Improving a Helical Minibinder Against a Spirochaetota Glutaredoxin

The target is a glutaredoxin from Spirochaetota, and the sequence used here may be a single domain of it. Glutaredoxins are small proteins that help control the redox state of thiols in cells.

Target sequence: MIQIIGTKKCKETAKAIRSCKERNLAFQFVDLGQRTLSDGEWRSLFSAYSAEDLLDEASAYFIKEGYAWRSYDAAEELVAHPQLLKTPVLRCKGKVHLGYDPAVLTAWGAL

The binder is a minibinder of 85 residues, built largely from helices.

Starting binder sequence: SEKEHEKEKFEVVRIYRKIFNKLLEAVINRMGGGKESRKRLKEIYEKHFKKLVKSLMGSPIEELEKIAEKHMKEYAKELLKALKQ

Folding the sequences together gives this model.
Amino acid sequence: MIQIIGTKKCKETAKAIRSCKERNLAFQFVDLGQRTLSDGEWRSLFSAYSAEDLLDEASAYFIKEGYAWRSYDAAEELVAHPQLLKTPVLRCKGKVHLGYDPAVLTAWGAL
Amino acid sequence: SEKEHEKEKFEVVRIYRKIFNKLLEAVINRMGGGKESRKRLKEIYEKHFKKLVKSLMGSPIEELEKIAEKHMKEYAKELLKALKQ
Repeated sequence: MIQIIGTKKCKETAKAIRSCKERNLAFQFVDLGQRTLSDGEWRSLFSAYSAEDLLDEASAYFIKEGYAWRSYDAAEELVAHPQLLKTPVLRCKGKVHLGYDPAVLTAWGAL
Repeated sequence: SEKEHEKEKFEVVRIYRKIFNKLLEAVINRMGGGKESRKRLKEIYEKHFKKLVKSLMGSPIEELEKIAEKHMKEYAKELLKALKQ
């Protein structure tokens, strides 16, 4: 089962969901507006990507809180403020991919 | 123009903030990530990044790279020293 981690407002998340529906791929939408990620889910993401690479500098929260001009621990900030996460994050059976990629969805749907 | 120079300084700060963060993560991962060790490493980051931003904002545009590299090297040196302890 493919997990699509994102938000309803994210266009790239919507593309990933639509791609799974059109290809009849089993998926679960993990809506960050409705729940946080578990410690295990965060460990999975951080094992695949530097936390700094997962952090969305374009997010309203990043800009509003002035992250551009101050030090921070990216992993701790993401866990505390999941709205900082770049979306979508695709996850399947321990594999993680940052961003919408229809080739990844197709490959993981065959697993 | 003055606005153009501010944008260029912002981009240098942005680039080096990413470098600072990735170095922090690398050192934390090597030390095993204990809470107290992580706090000390973050204090090193904060100290050097504040100096970097202050120096860049007061500098001519032609000196930005040299100044940023100096602060990055001092930061990396202190991080590596903390790792060996």

Every structure and every outcome described here was computed, not measured. Whether any of these binders really attaches to the target is unknown.

In the starting model, helices 1 and 2 of the binder lay against a target surface with two characters. One part was a loop running from Tyr67 to Asp73, with the large aromatic side chain of Trp69 prominent in it. Binder residues Phe10, Val13, Phe49, Val53 and Met57 all packed against Trp69. The other part was acidic, with target residues Glu52, Asp53, Glu57, Asp73 and Glu76. Positively charged binder residues faced it: Arg14, Arg17 and Lys18 formed salt bridges with Glu57, Lys22 with Asp53, Arg38 with Asp73 and Glu76, and Lys42 with Glu76. Between these parts, binder Asn21 and Tyr45 touched target Tyr72. Each step below introduced one or more mutations into the best binder so far, called the reference.

The first step combined Lys18Thr and Glu46Asn. The binder bearing both mutations was predicted to engage the target far less tightly than the reference did. In the reference, Lys18 on helix 1 packed against target Glu52 and formed a salt bridge with Glu57, while Glu46 on helix 2 only grazed Ser71. The model gave no trustworthy placement for the mutant, so its new contacts could not be read. Threonine is short and uncharged, so losing the attraction to Glu57 probably contributed. The reference was kept.

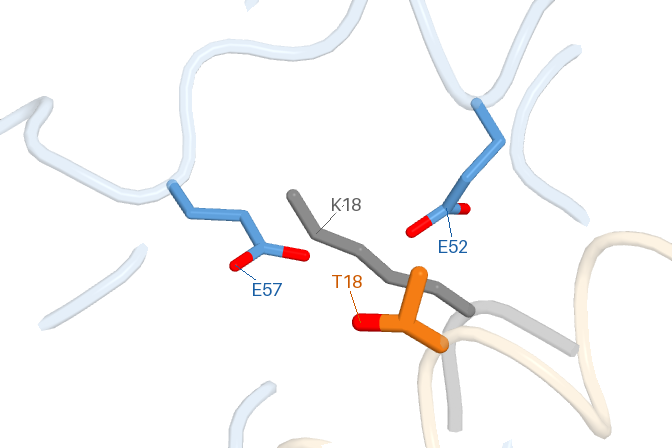
Lys18Thr, with the old side chain in gray, the new one in orange, and target residues Glu52 and Glu57 in blue. Throughout, dashed lines are the polar contacts of just the one model drawn; the text goes by what most predictions agree on, which may be fewer bonds.

The next step combined Lys18Arg, Asn21Lys and Arg38Ser. With these mutations in place, the target was predicted to be engaged far worse than by the reference. Lys18 had the contacts just described, Asn21 hydrogen-bonded to Glu52 and packed on Glu52 and Tyr72, and Arg38 on helix 2 held salt bridges to Asp73 and Glu76. Again the mutant's pose was too uncertain to interpret. Position 18 kept its positive charge, whereas serine at 38 could not replace the lost salt bridges, which is a plausible part of the cause. The three effects cannot be separated, and the reference stayed the same.

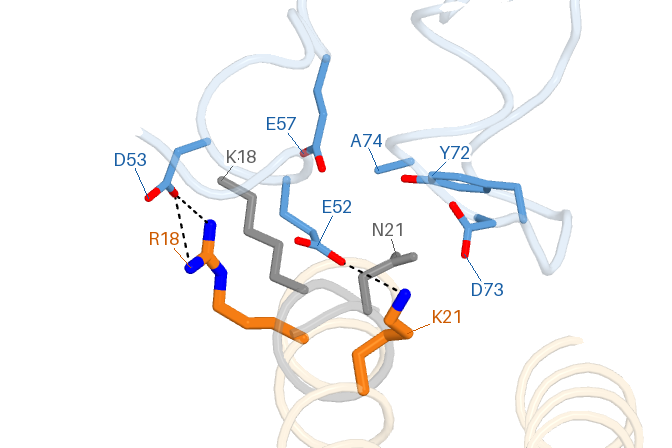
Asn21Lys and Lys18Arg, shown near target residues Glu52, Asp53, Glu57, Tyr72, Asp73 and Ala74.

Arg38Asn and Tyr45Phe followed. According to the structural model, the pair greatly decreased binding to the target. Arg38 had bridged Asp73 and Glu76, and Tyr45, also on helix 2, had packed on Ser71 and Tyr72. Phenylalanine keeps the aromatic ring and drops only the hydroxyl, while asparagine removes a full positive charge from an acidic area. The charge loss may therefore have mattered, but no variant tested either mutation alone, and no reliable mutant pose was available. The pair was set aside.

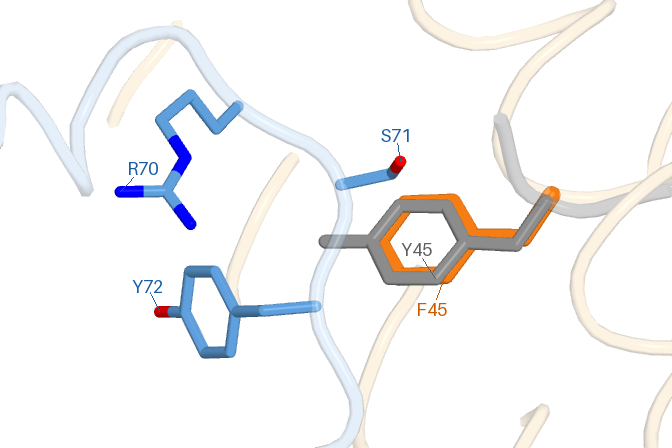
Tyr45Phe, shown with target residues Arg70, Ser71 and Tyr72.

The following step brought together Lys18Ala, Asn21His and Ile28Arg, all on helix 1. The binder bearing these mutations was predicted to engage the target less tightly than the reference did. Lys18 and Asn21 had their contacts with Glu52, Glu57 and Tyr72, while Ile28 came only marginally near Asp73. Alanine has no charge to offer Glu57, a likely disadvantage that an added arginine at 28 evidently did not offset. The model was not sure enough of the mutant's placement to say more, and the reference was retained.

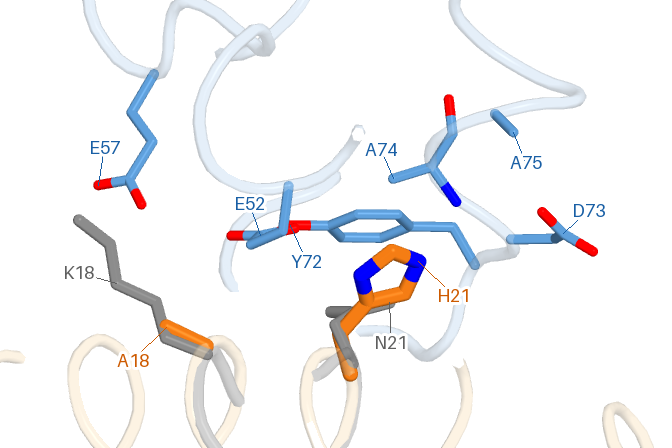
Asn21His and Lys18Ala, laid onto the earlier design's pose, near target residues Glu52, Glu57, Tyr72, Asp73, Ala74 and Ala75.

Next came Arg17Ser and Lys42Leu. With both in place, the target was predicted to be engaged far worse than by the reference. Arg17 was among the busiest binder residues: it formed a salt bridge with Glu57, hydrogen bonds to Tyr72 and to the backbone of Ala68, and packed on both Ala68 and Tyr72. Lys42 packed on Asp73 and paired with Glu76. The mutations removed two positive charges facing acidic residues, which probably hurt, though how much each contributed is unknown. The mutant's pose was unreliable, and the reference did not change.

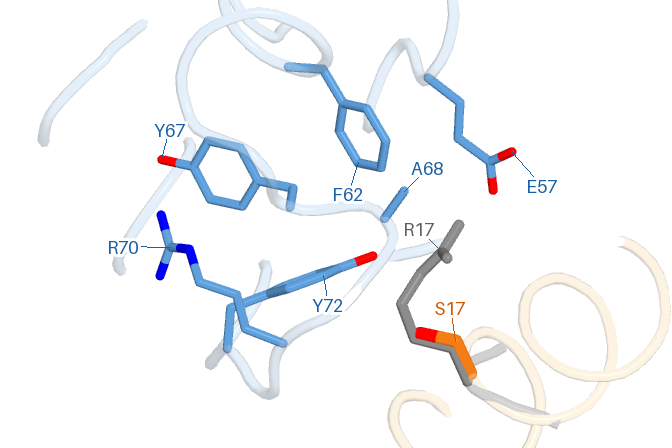
Arg17Ser, laid onto the earlier design's pose, with target residues Glu57, Phe62, Tyr67, Ala68, Arg70 and Tyr72.

Arg14Lys and Lys22Arg were tried together. According to the structural model, they greatly decreased binding to the target. Arg14 had a salt bridge with Glu57, and Lys22 had one with Asp53. Both mutations preserved positive charge, so the old contacts do not explain so large a predicted loss, and the mutant gave no dependable pose from which to find the cause. The reference was left as it was.

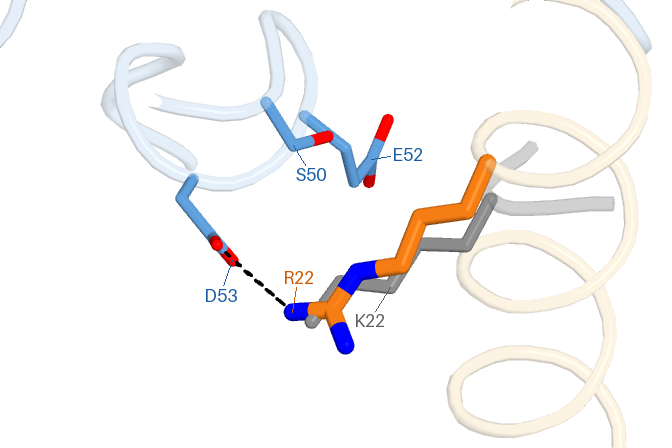
Lys22Arg, shown with target residues Ser50, Glu52 and Asp53.

The next pair was Phe10Lys, on helix 1, and His48Tyr, on helix 2. The binder bearing both was predicted to engage the target more tightly than the reference did, and it became the new reference. Phe10 had packed on target Ala68 and Trp69, and Lys10 did so too, perhaps because lysine's long hydrocarbon chain can still cover a nonpolar surface. Residue 48 had no lasting target contact before or after. The binder also shifted: Glu6 and Lys9 now packed on Trp69, and Arg17 gained a hydrogen bond to the backbone of Tyr67. In exchange, the salt bridges from Arg17 and Lys18 to Glu57 disappeared, as did Arg17's packing on Ala68. Which mutation drove the gain is unresolved.

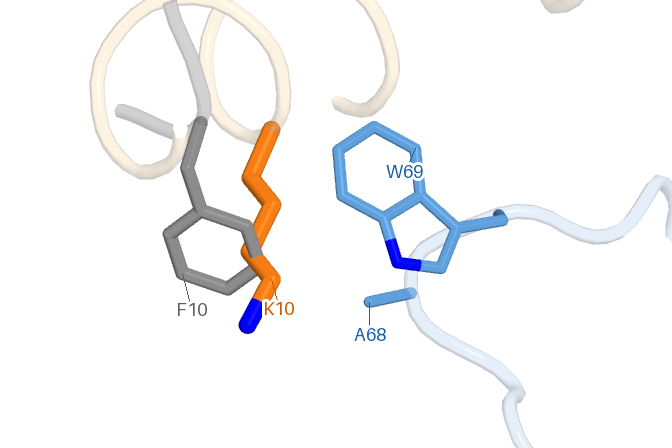
Phe10Lys, shown with target residues Ala68 and Trp69.

Val13Ile, Glu46Tyr and Phe49Tyr were then added to this reference. With them in place, the target was predicted to be engaged far worse than by the reference. Val13 packed on Trp69, Glu46 just brushed Ser71, and Phe49, after the shift, packed on Arg70 and Ser71. Isoleucine and tyrosine added bulk at 13 and 46, and tyrosine at 49 added a polar hydroxyl. Crowding is one possible reason, but the model settled on no clear pose and the mutations were not separated. The reference held.

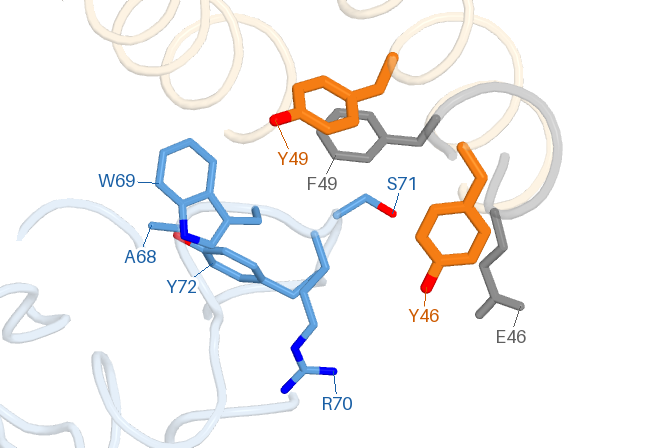
Phe49Tyr and Glu46Tyr, shown with target residues Ala68, Trp69, Arg70, Ser71 and Tyr72.

Glu6Lys and Arg17Lys came next, both on helix 1. According to the structural model, they greatly decreased binding to the target. Glu6 packed on Trp69. Arg17 hydrogen-bonded to the backbone of Tyr67, Ala68 and Arg70 and to Tyr72, on which it also packed. Lysine keeps arginine's charge but can make fewer hydrogen bonds, so it probably could not sustain that network. The charge reversal at position 6 may also have contributed. With the mutant's placement in doubt, the reference was kept.

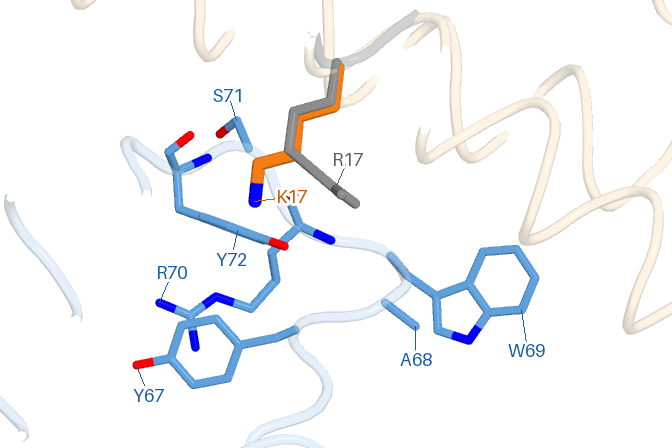
Arg17Lys, laid onto the earlier design's pose, with target residues Tyr67, Ala68, Trp69, Arg70, Ser71 and Tyr72.

The following step paired Lys18Leu with Glu46Asp. The binder bearing both was predicted to engage the target more tightly than the reference did, and these mutations were carried forward. Since the shift, Lys18 had made no steady contact, whereas Leu18 packed on Glu52. At position 46, glutamate had barely reached Ser71, while the shorter aspartate hydrogen-bonded to it. Both changes created contacts where there had been little, which plausibly accounts for the gain, though their shares are unknown.

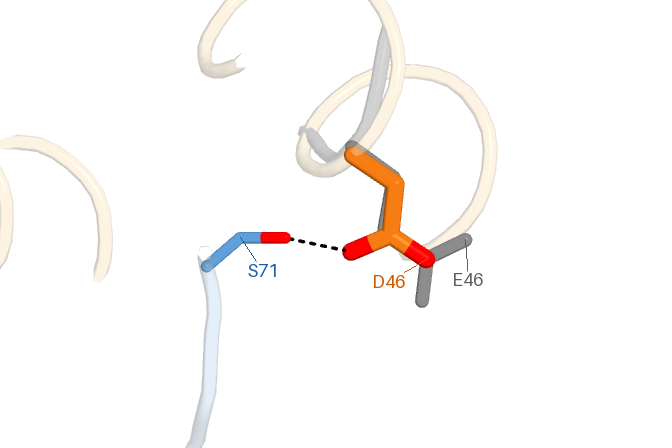
Glu46Asp, shown with target residue Ser71.

Ser37Ala and Lys39Ala were tested on helix 2. With both in place, the target was predicted to be engaged about as well as by the reference. Neither residue had a steady target contact before or after mutation, which fits the absence of a clear effect. The reference was not replaced.

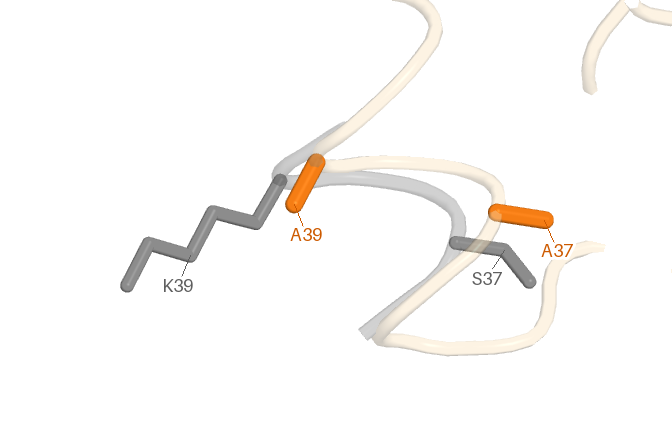
Ser37Ala and Lys39Ala, with no target residue close enough to be drawn.

Val13Ala, Tyr45Arg and Met72Arg formed the next set, on helices 1, 2 and 3 in turn. According to the structural model, they increased binding to the target, and the mutant became the reference. Ala13 still packed on Trp69 despite its smaller size. Arg45 kept the packing on Ser71 but lost Tyr45's hydrogen bond to the backbone of Tyr72. Residue 72 had no steady target contact in either version. The listed contacts therefore do not explain the improvement, nor show which mutation produced it.

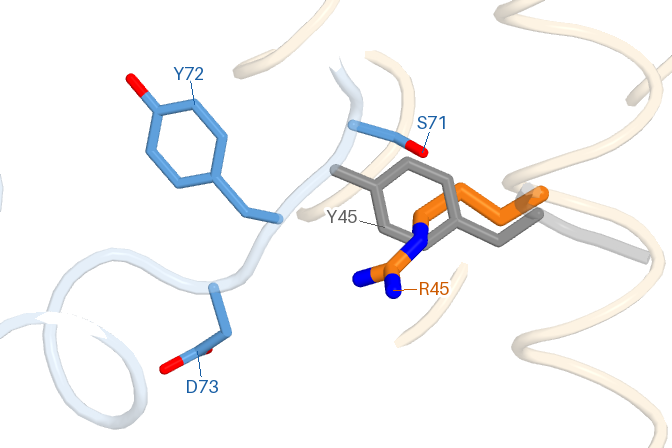
Tyr45Arg, shown with target residues Ser71, Tyr72 and Asp73.

Ala13Trp and Phe49Arg were tried next. The binder bearing them was predicted to engage the target far less tightly than the reference did. Ala13 packed on Trp69, and Phe49 on Arg70 and Ser71. Tryptophan is much larger than alanine, and arginine places a positive charge close to the target's own Arg70, so crowding, repulsion or both may be to blame. No firm mutant pose was available to decide between them, and the reference remained.

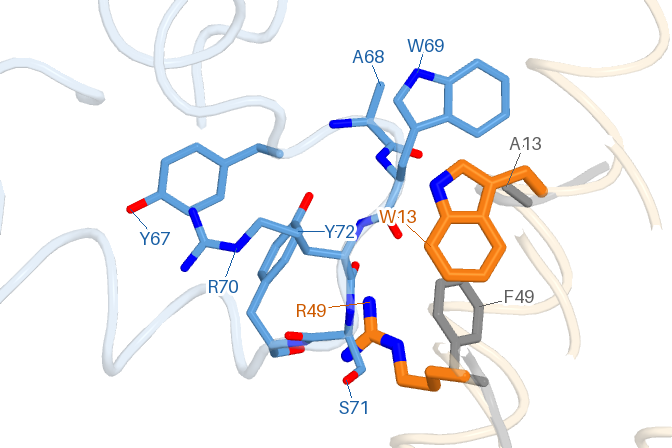
Phe49Arg and Ala13Trp, laid onto the earlier design's pose, with target residues Tyr67, Ala68, Trp69, Arg70, Ser71 and Tyr72.

Leu18Ile and Arg45Glu were then combined. With both in place, the target was predicted to be engaged far worse than by the reference. Leu18 packed on Glu52 and Arg45 on Ser71. Isoleucine is as nonpolar as leucine and equal in size, but glutamate reverses the charge at 45 on a largely acidic target surface. That reversal is the likelier problem, although the pair was never split and the mutant's pose was unclear. Neither mutation was adopted.

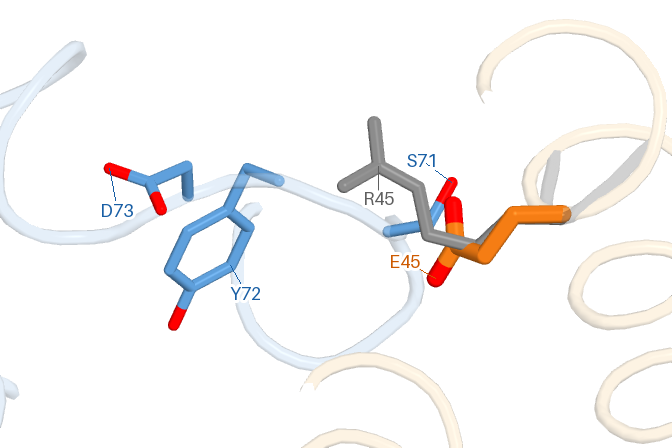
Arg45Glu, laid onto the earlier design's pose, with target residues Ser71, Tyr72 and Asp73.

Arg45Glu returned alongside Arg14Leu and Asn21Tyr. According to the structural model, the trio greatly decreased binding to the target. In the reference, Arg14 scarcely met Glu57, Asn21 hydrogen-bonded to the backbone of Tyr72, and Arg45 packed on Ser71. Two positive charges were lost and one negative charge was gained, a poor match for acidic surroundings. The result agrees with the previous one but does not isolate position 45, and the reference was unchanged.

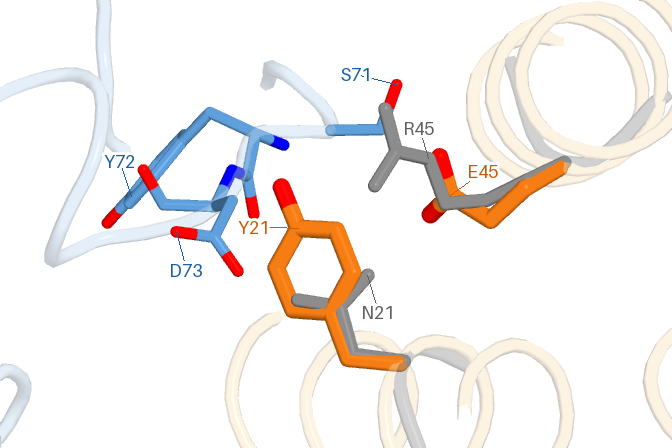
Asn21Tyr and Arg45Glu, laid onto the earlier design's pose, with target residues Ser71, Tyr72 and Asp73.

Lys10Ile, Arg14His and Val53Trp made up another set. The binder bearing them was predicted to engage the target far less tightly than the reference did. Lys10 packed on Ala68 and Trp69, Val53 on helix 2 packed on Trp69, and Arg14 lay at the edge of Glu57's reach. Tryptophan's bulk at 53 could have disturbed the packing around Trp69, but with three mutations and no settled pose this is only a possibility. The reference was retained.

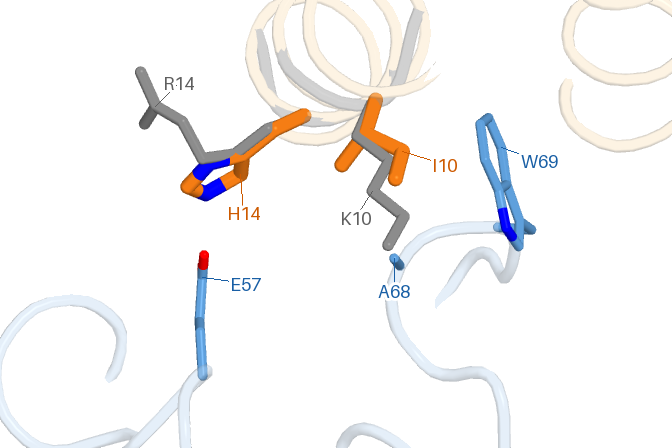
Arg14His and Lys10Ile, laid onto the earlier design's pose, with target residues Glu57, Ala68 and Trp69.

Ala13Val, which restored the original residue, was paired with Lys42Tyr. With both in place, the target was predicted to be engaged worse than by the reference. Here the mutant's contacts could be read: Val13 still packed on Trp69, but Tyr42 made no steady contact where Lys42 had formed a salt bridge with Glu76. Losing that charge pairing is the more visible cause, though a cost from valine cannot be excluded. The reference stayed in place.

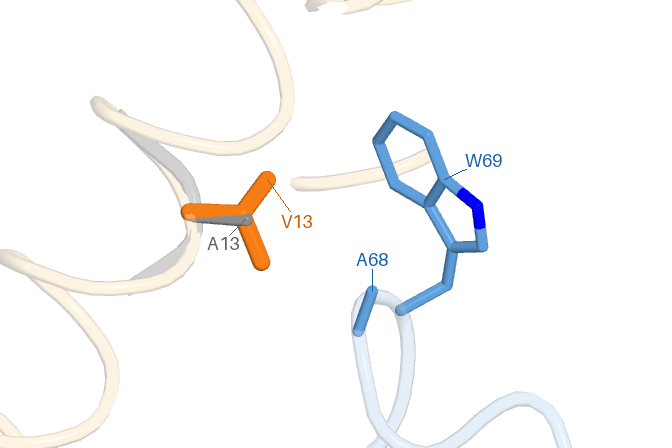
Ala13Val, shown with target residues Ala68 and Trp69.

Arg17Trp and Asp46His were also combined. According to the structural model, they greatly decreased binding to the target. Arg17 held its hydrogen bonds to the backbone of Tyr67, Ala68 and Arg70 and to Tyr72, while Asp46 hydrogen-bonded to Ser71. Tryptophan has far less hydrogen-bonding capacity than arginine, so much of the network was probably lost. The mutant's pose was not dependable, the share due to histidine is unknown, and the reference was not changed.

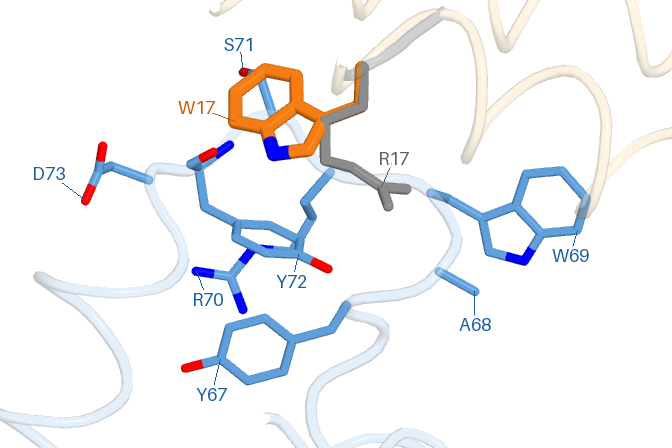
Arg17Trp, laid onto the earlier design's pose, with target residues Tyr67, Ala68, Trp69, Arg70, Ser71, Tyr72 and Asp73.

The best binder overall was therefore the one reached with Val13Ala, Tyr45Arg and Met72Arg, which also carried Phe10Lys, His48Tyr, Lys18Leu and Glu46Asp. It was predicted to bind far better than the starting design, with a confidently modelled interface.

Final binder sequence: SEKEHEKEKKEVARIYRLIFNKLLEAVINRMGGGKESRKRLKEIRDKYFKKLVKSLMGSPIEELEKIAEKHRKEYAKELLKALKQ

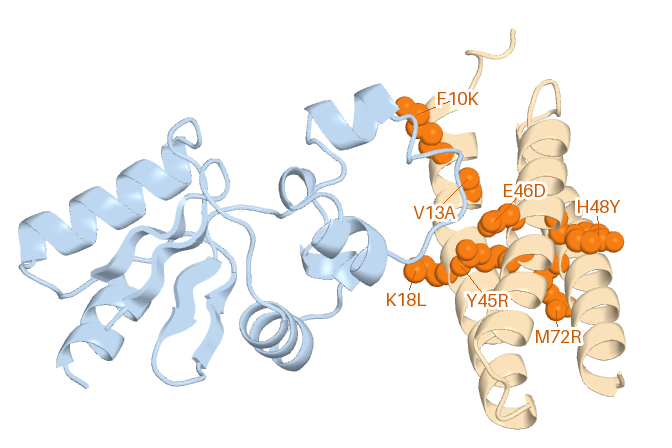
The whole final complex, with the target in pale blue, the binder in pale orange, and the side chains that differ from the start as orange spheres.

Taken together, the predictions favor a binder that covers target Trp69 and reads the loop beside it. In the final model, Glu6, Lys9, Lys10, Ala13, Val53 and Met57 all packed on Trp69. Position 13 seems to suit a small side chain: alanine was part of a gain, while isoleucine, tryptophan and a return to valine each appeared in a set that lost. Position 10 accepted lysine, so contact with this aromatic surface need not come from an aromatic residue.

Arg17 looks central, with hydrogen bonds to the loop backbone and to Tyr72. Serine, lysine and tryptophan there all accompanied large predicted losses, so the predictions favor keeping arginine. Nearby, Asn21 is best left alone, since lysine, histidine and tyrosine each featured in a losing set. Position 18 favors leucine, packed on Glu52, in the shifted pose.

On helix 2, Lys42 should keep its positive charge for Glu76, and Arg45 should not become glutamate, which was present in two large losses. Asp46 suits Ser71, and Phe49 should stay nonpolar and aromatic, as tyrosine and arginine both fared badly in company. Positions 37 and 39 tolerated alanine together and appear to matter little. Most of these mutations were tested in groups, so the lessons are leanings, not proofs. The choices to avoid are added bulk against Trp69, negative charge at position 45, and any replacement of Arg17 that gives up its hydrogen bonds.